User: My target is an ASCH domain-containing protein from Coccomyxa.

Target sequence: MGQGGLEDEETLQCLSMHQPWASLLVHGIKRVEGRSWPTDHRGRLWIASTAQEPSPATIQEMRDFYSHIHGLERNAPEFPQHYPRGVLLGCVHVANCLSASELQSADGLPEGLARETESDFCFLCERPRRLVVPQQIKGQHKIWPLPATLAKQFAPALKPVPQVGEKPFSWSSYGLAADTEGETKLARRRFPD

Starting nanobody, numbered sequentially along the chain: QVQLVESGGGSVQAGGSLRLSCAASGSISGFDSLGWYRQAPGKQRELVAAIYNDGRTWYADFVKGRFTISRDNAKNTVYLQMNSLKPEDTAVYYCKAIKEIGYNYYDSIDYWGQGTQVTVSS

Co-folded model of the target and the binder:
């Protein structure tokens, strides 16, 4: 039986990421995921960590980086203490996918947020949620289908994460969310050549 | 290793057309992404158009339907047809091929051409 829509919308999609970036994303500390390829995926994106072990130095460098860029916004993130590998961690909402040029040209983008834009394409992520008990999983490249039975089983276990700032972060505050045609058109027309 | 060589650049009057070619020294069917970037003096390099291994294409908004990217796997060549050229299109144009292996921004192997100059005079 069909699930009523396109495969990507109904099968629940997942992205594999190295630690510490995977945990930073599902904790809302990381807000932009950079890739060399664009995606048409919008909405919920499950996040899995790869088996690759991060070095303590890499973890510390990323804590320092995100402390700095959130500090430019007068915020102080609360970092996770553990960075589990080879597990399903939680999910984010993909509000849009923009090229680095499009994102960096946006009016009113905070300096810290602009510094997250170092790849050809930027997945604009918001509304992070984490699993209470991470599920062991073997990931695939790019965005890959998470079996609907697993997503249905674990979606009720998702919990919101503490906000880094005083207000919930939203890409719509900058006119960059793709799920409204008016906002999408306005944002595109405001980007320079 | 794969080498990319651009050709087809040159000078043209506004409103004119050019066709850029990027010849690869090996097979292009194994790349996940093939694209064209441009860099004008004093500006950052920016993505112009890309074509992916599933046939999808992507164009920057400043292209406004004037450019078309295509590929010929038998000739190992990527093309950029540029129509209705404007002085603002003046830049060095670079071909890029990406073999993606993975999971974050460190998980791809990128190959770049040397660039070809496009000059559009008013």
């Amino acid at each position: 039986m069909g699930q009523g829509g396109l495969e990507d919308e109904e099968t629940l999609q997942c992205l594999s990421m190295h630690q510490p970036w995977a945990s930073l994303l599902v904790h809302g500390i990381k807000r932009v995921e950079g890739r060399s390829w664009p995606t048409d995926h919008r909405g919920r994106l499950w996040i899995a960590s790869t088996a690759q072990e991060p070095s303590p130095a890499t973890i510390q460098e990323m804590r320092d980086f995100y402390s700095h860029i959130h500090g430019l916004e007068r915020n102080a993130p609360e970092f996770p203490q553990h960075y589990p590998r080879g597990v399903l961690l939680g999910c984010v909402h993909v509000a849009n996918c923009l090229s680095a040029s499009e994102l960096q040209s946006a009016d009113g983008l905070p300096e810290g947020l602009a510094r997250e834009t170092e790849s050809d394409f930027c997945f604009l992520c918001e509304r992070p949620r984490r699993l209470v008990v991470p599920q062991q999983i073997k990931g695939q490249h790019k965005i890959w289908p998470l079996p609907a039975t697993l997503a249905k089983q674990f979606a009720p276990a998702l919990k919101p994460v503490p906000q880094v700032g005083e207000k919930p972060f939203s890409w719509s505050s900058y006119g960059l969310a793709a799920d409204t045609e008016g906002e999408t058109k306005l944002a595109r027309r405001r980007f320079p050549d | 290793q794969v080498q990319l060589v651009e050709s087809g650049g040159g000078s043209v009057q506004a409103g004119g057309s050019l066709r850029l070619s990027c010849a690869a020294s090996g097979s292009i069917s194994g790349f996940d992404s093939l694209g064209w970037y441009r860099q004008a003096p004093g500006k950052q390099r920016e993505l112009v158009a890309a074509i992916y291994n599933d046939g999808r294409t992507w164009y920057a908004d400043f292209v406004k339907g004037r450019f078309t990217i295509s590929r010929d796997n038998a000739k190992n060549t990527v093309y950029l047809q540029m129509n209705s050229l404007k002085p603002e299109d003046t830049a060095v144009y670079y071909c890029k091929a990406i073999k993606e292996i993975g999971y974050n921004y460190y998980d791809s192997i990128d190959y770049w051409g040397q660039g070809t100059q496009v000059t559009v005079s008013s």

Expert: All structures and binding outcomes here are computed predictions, not measurements.

User: Is the nanobody's Glu100Trp variant worth synthesizing for tighter binding?

Expert: No, it is predicted to bind worse. Neither version of this CDR3 residue gives a reliable pose, so contacts cannot explain why.

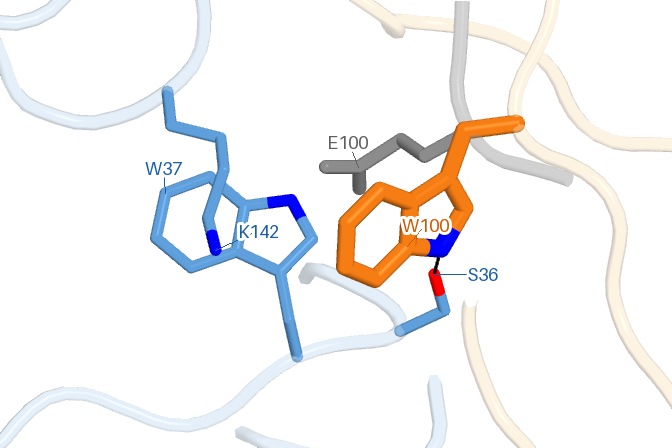
Glu100Trp near target Ser36, Trp37 and Lys142, with the old side chain gray, the new one orange and target residues blue. Dashes in these pictures mark polar contacts in a single prediction; the text follows the consensus of the predictions, so the two can differ.

User: Arg56Ser: good idea or bad idea?

Expert: Good idea; predicted affinity rises, and this becomes the parent sequence. A credible pose emerges, with Ser56 in CDR2 hydrogen bonding to target Arg189. A small, neutral residue probably suits that positively charged neighbor better than another arginine.

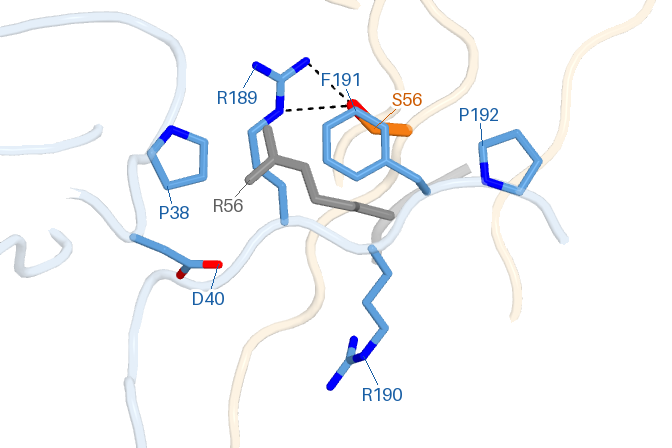
Arg56Ser near target Arg189, Arg190 and Phe191.

User: Is the effect of Asp107Asn on affinity positive, negative, or null?

Expert: Null, as modelled, so Asp107 stays. Its hydrogen bond from CDR3 to target His18 fades to a faint contact with asparagine, suggesting that bond contributes little.

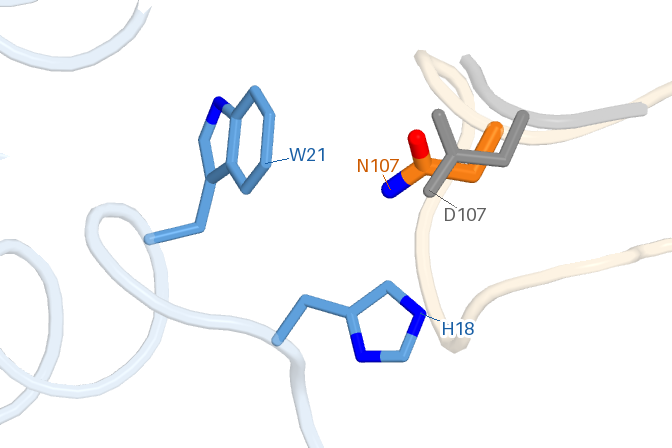
Asp107Asn near target His18 and Trp21.

User: I'm worried Tyr52Glu might wreck binding. Should I be?

Expert: Yes, binding is predicted to worsen sharply. Tyr52 in CDR2 rests against target Trp37 and Pro38 and hydrogen bonds to the backbone of target Ser36. Glutamate leaves no reliable pose, plausibly because it puts a charge where a ring fits.

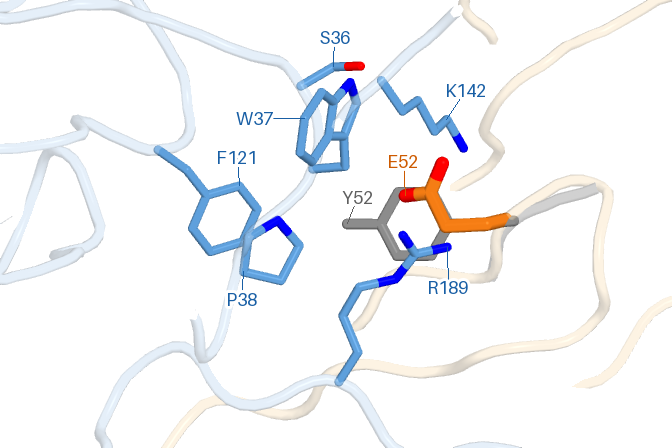
Tyr52Glu, overlaid on the parent's pose, near target Ser36, Trp37 and Pro38.

User: Is this binder improved by Tyr105Asp?

Expert: It appears so: computed binding improves, and Asp105 joins the parent sequence. Tyrosine at this CDR3 position only lies against target Arg35 and Ser36. Aspartate keeps that contact and hydrogen bonds to Ser36's side chain and backbone, while its charge may complement Arg35.

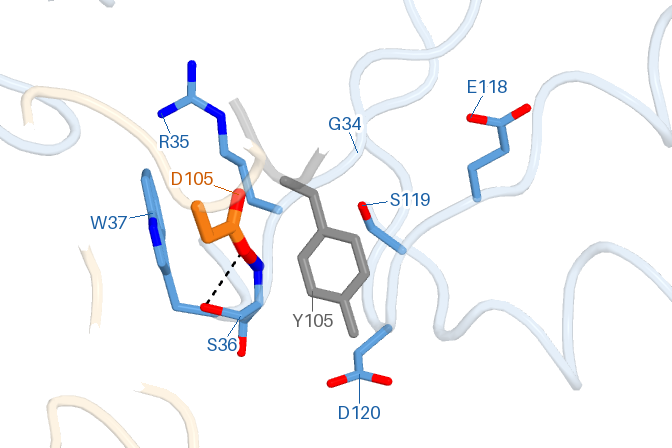
Tyr105Asp near target Arg35, Ser36 and Trp37.

User: Is a variant with Gly55Ala and Ser56Arg worth making?

Expert: No, predicted binding weakens. In CDR2, Gly55 grazes target Pro192, whereas alanine makes no lasting contact. Arg56 gives up serine's hold on target Arg189 and Phe191, bonding to the target's Pro38 backbone instead. The binder's Tyr52 also loses its hydrogen bond. The edits' separate costs are unknown.

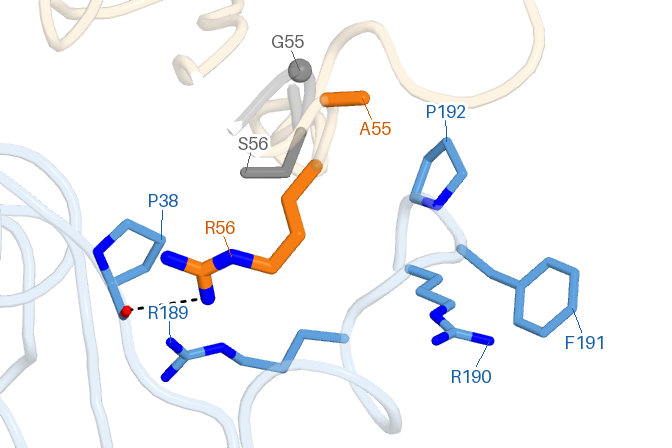
Gly55Ala and Ser56Arg near target Pro38, Arg189, Phe191 and Pro192.

User: Ser56Val with Trp58Glu: good idea or bad?

Expert: Bad idea; predicted binding drops steeply, and no dependable pose remains. Valine lacks serine's hydroxyl for bonding to target Arg189, and glutamate removes the CDR2 ring lying against target Pro38, Ser99 and Phe121. Either change could be responsible.

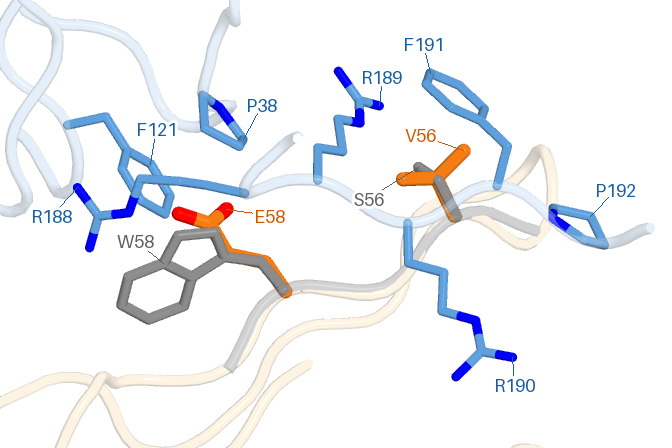
Ser56Val and Trp58Glu, overlaid on the parent's pose, near target Pro38, Phe121 and Arg189.

User: Is Tyr52His positive, negative, or null?

Expert: Strongly negative, by prediction. Tyrosine now sits against target Trp37, Pro38 and Arg189, but histidine yields no trustworthy pose. Its smaller, more polar ring probably covers this patch poorly.

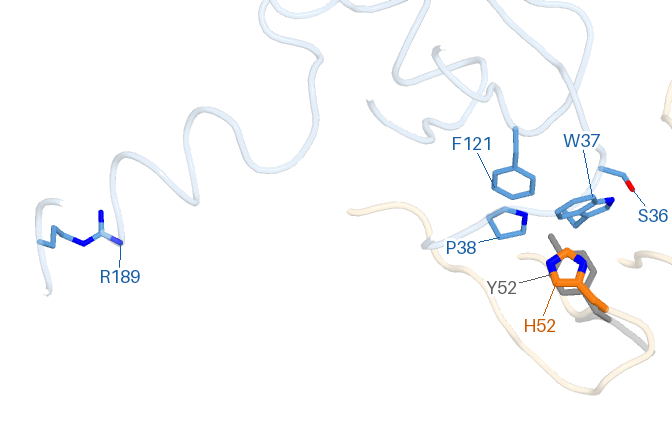
Tyr52His near target Trp37, Pro38 and Arg189.

User: Should I worry about Tyr52Glu now that the parent sequence carries Asp105?

Expert: Yes, predicted binding is again far worse. Tyrosine's packing and its bond to the target's Ser36 backbone give way to an uncertain pose. Even with target Arg189 nearby, a negative charge seems no substitute for the ring.

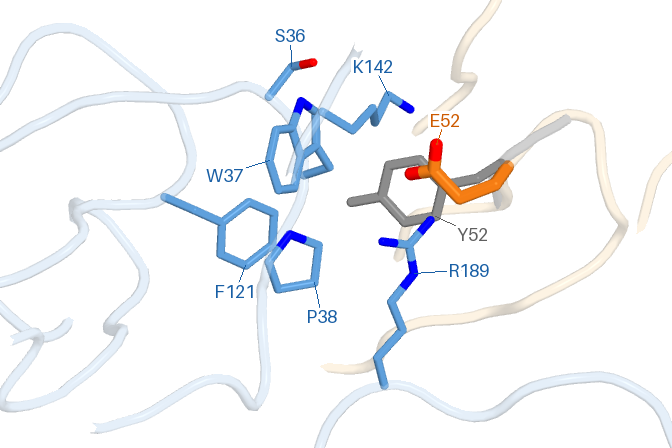
Tyr52Glu, overlaid on the parent's pose, near target Trp37, Pro38 and Arg189.

User: Is the binder improved by Tyr52Gly plus Tyr103Arg?

Expert: It appears not; modelled binding worsens. The pose shifts, and Gly52 only brushes target Pro38. In CDR3, Tyr103 lies against target Ser16, Thr50 and His141, among others; arginine instead touches target His18 and pairs with Glu33, but sits near the target's like-charged Lys30 and Arg35. The binder gains a salt bridge to target Lys142 yet loses contacts with target Asp120. Neither edit can be singled out.

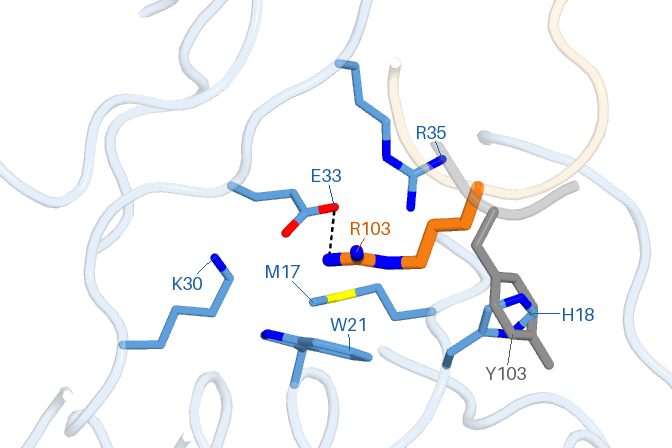
Tyr103Arg, with the earlier binder overlaid on the variant's pose, near target His18, Lys30, Glu33 and Arg35.

User: Is the Ser56Thr variant worth synthesizing?

Expert: No, it is expected to bind worse. Threonine keeps a hydroxyl but loses serine's contacts with target Arg189 and Phe191, and the binder's Tyr103 leaves target Ser16. The extra methyl group may not fit.

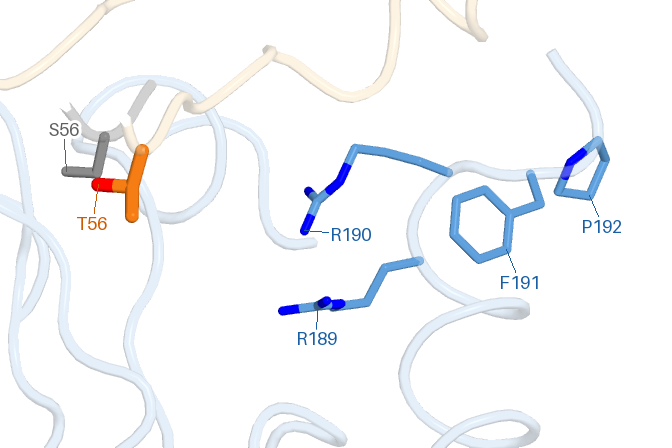
Ser56Thr near target Arg189 and Phe191.

User: Ser33His: good idea or bad?

Expert: Neither, really; predicted binding holds steady, so Ser33 stays in CDR1. Serine skims target Ser36, while histidine packs and hydrogen bonds there. Other gains appear, but the binder's Tyr103 loses target Ser16 and Thr50, perhaps offsetting them.

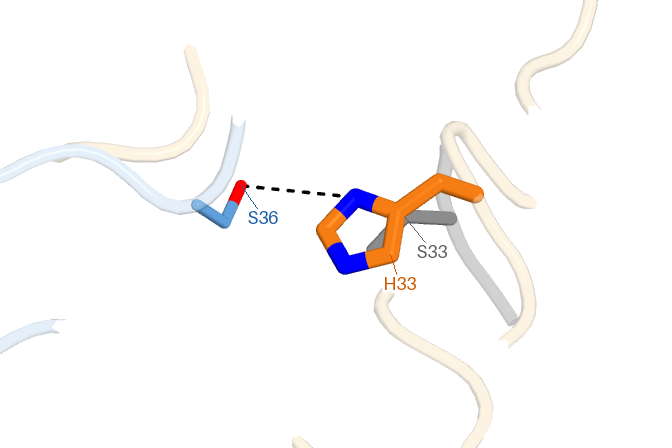
Ser33His beside target Ser36.

User: Are Tyr52Phe and Asn104Asp together positive, negative, or null?

Expert: Positive, as computed, and both enter the parent sequence. Phe52 loses the bond to the target's Ser36 backbone but keeps tyrosine's packing and adds target Phe121, suggesting the ring matters more than the hydroxyl. Position 104 in CDR3 touches the target only lightly either way, including at His18 and Arg35. The binder's Trp58 and Tyr59 also engage target Arg188. Neither edit can take sole credit.

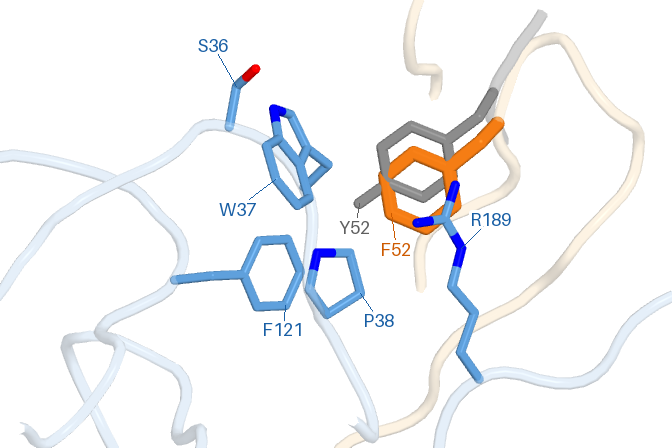
Tyr52Phe near target Trp37, Pro38, Phe121 and Arg189.

User: I'm worried about combining Glu100Trp, Tyr103Gly, Tyr106Gln and Asp110Ile. Should I be?

Expert: No, they are predicted to enhance binding, and all these CDR3 edits join the parent sequence. Trp100 trades glutamate's salt bridge with target Lys142 for packing against Lys142 and Trp37, still hydrogen bonding to target Ser36. Gln106 keeps tyrosine's contacts with target Met17, His18 and Arg35, while its amide adds bonds to the target backbone at Ser16 and His18.

Gly103 sheds tyrosine's packing on target Thr50 and His141, and position 110 has no stable target contact either way. The binder's Asp104 gains a hydrogen bond to target His18. The gain belongs to the set: Glu100Trp alone fares worse in the starting nanobody.

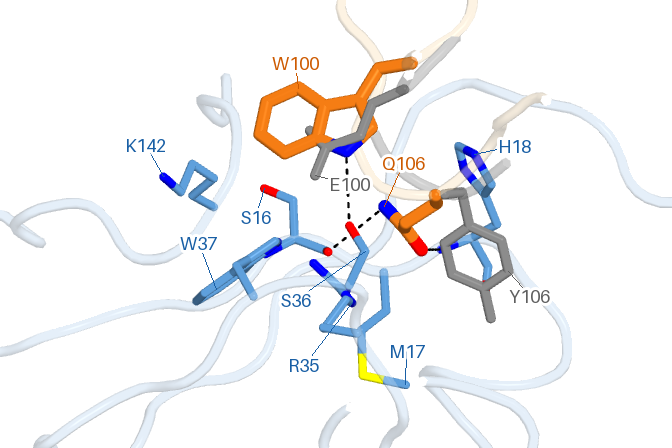
Tyr106Gln and Glu100Trp near target Ser16, His18, Trp37 and Lys142.

User: Is this binder improved by Gly55Lys?

Expert: It appears not; predicted binding is about the same, so Gly55 stays. Glycine grazes target Arg190 and Pro192, while lysine leans on Pro192, a contact that seems to add little.

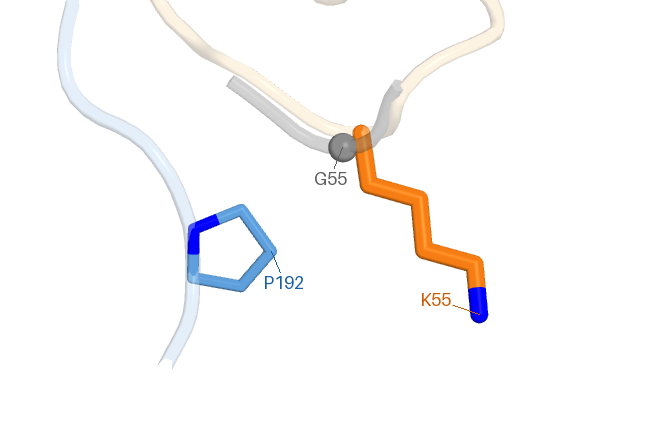
Gly55Lys beside target Pro192.

User: Is the Gln106Pro variant worth synthesizing?

Expert: No, it is predicted to bind far worse. Proline keeps only packing against target His18, losing glutamine's bonds to the target backbone. It lacks a hydrogen bond donor and may also distort CDR3: the binder's Asp104 loses its bond to target His18 and replaces Asp105 as the salt bridge partner of target Arg35.

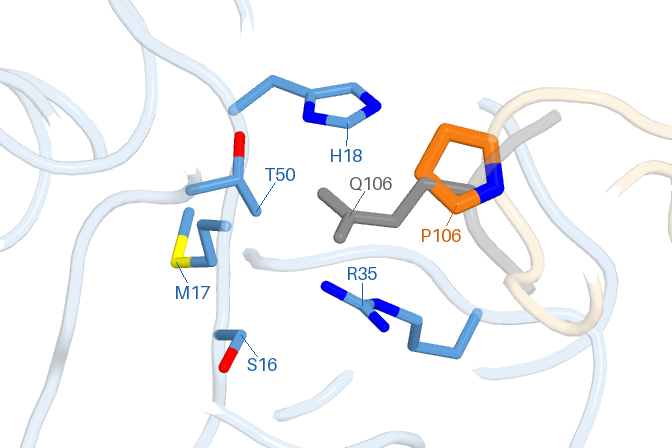
Gln106Pro near target Ser16, Met17, His18 and Arg35.

User: Ser56Trp, Thr57Tyr, Tyr59Glu and Lys96Arg together: good idea or bad?

Expert: Bad idea; predicted binding drops. Trp56 and Tyr57 lie against target Arg189, but serine's hydrogen bond to it and threonine's backbone pairing with target Arg190 disappear. Glu59 loses tyrosine's light touch on target Arg188, while Arg96 preserves lysine's salt bridge to target Asp120. The binder's Asp54 and Asp61 lose their salt bridges to target Arg189 and Arg188, respectively. Added bulk may disrupt CDR2's fit, though no edit is isolated.

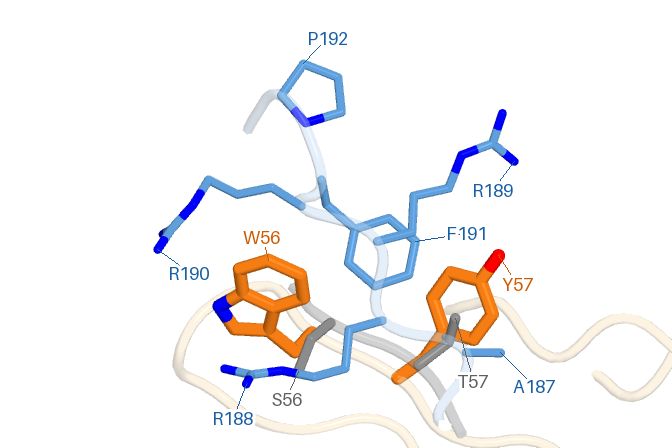
Ser56Trp and Thr57Tyr near target Arg188, Arg189 and Arg190.

User: Which design is best overall?

Expert: The parent sequence carrying Tyr52Phe, Arg56Ser, Glu100Trp, Tyr103Gly, Asn104Asp, Tyr105Asp, Tyr106Gln and Asp110Ile. It has a confidently modelled interface and is predicted to bind far better than the start.

Its sequence: QVQLVESGGGSVQAGGSLRLSCAASGSISGFDSLGWYRQAPGKQRELVAAIFNDGSTWYADFVKGRFTISRDNAKNTVYLQMNSLKPEDTAVYYCKAIKWIGGDDQDSIIYWGQGTQVTVSS

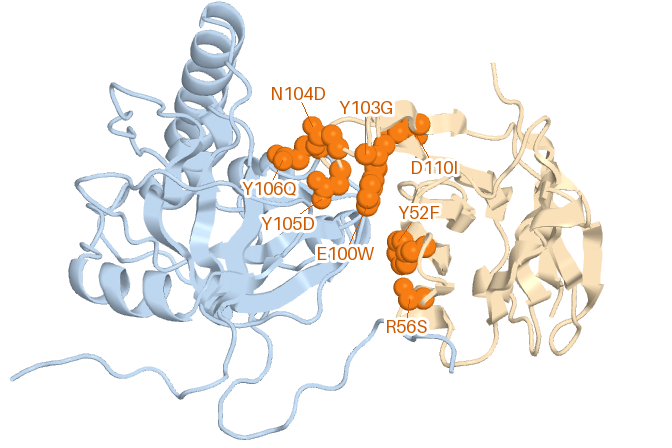
The whole final complex, with the target pale blue, the binder pale orange and side chains that differ from the start as orange spheres.

User: What does this target want from a binder?

Expert: The predictions favor aromatic rings at binder positions 52 and 58, covering target Pro38 and Phe121, with phenylalanine or tyrosine at 52. Along the target's arginine-rich tail, they favor a small serine at binder position 56 and aspartates at 54 and 61, while the backbone of binder Thr57 pairs with target Arg190. Binder Tyr37 and Lys96 hold target Asp120.

In CDR3, they favor aspartate at 105 beside target Arg35 and, within the final combination, Gln106 and Asp104 hydrogen bonding around target His18, with Trp100 against target Trp37 and Lys142. Of these contacts, variants probing binder positions 52, 56, 105 and 106 individually give the clearest evidence.

They disfavor glutamate or histidine at binder position 52, larger residues at 56 and proline at 106. Extra contacts from positions 33 and 55 bring no predicted gain.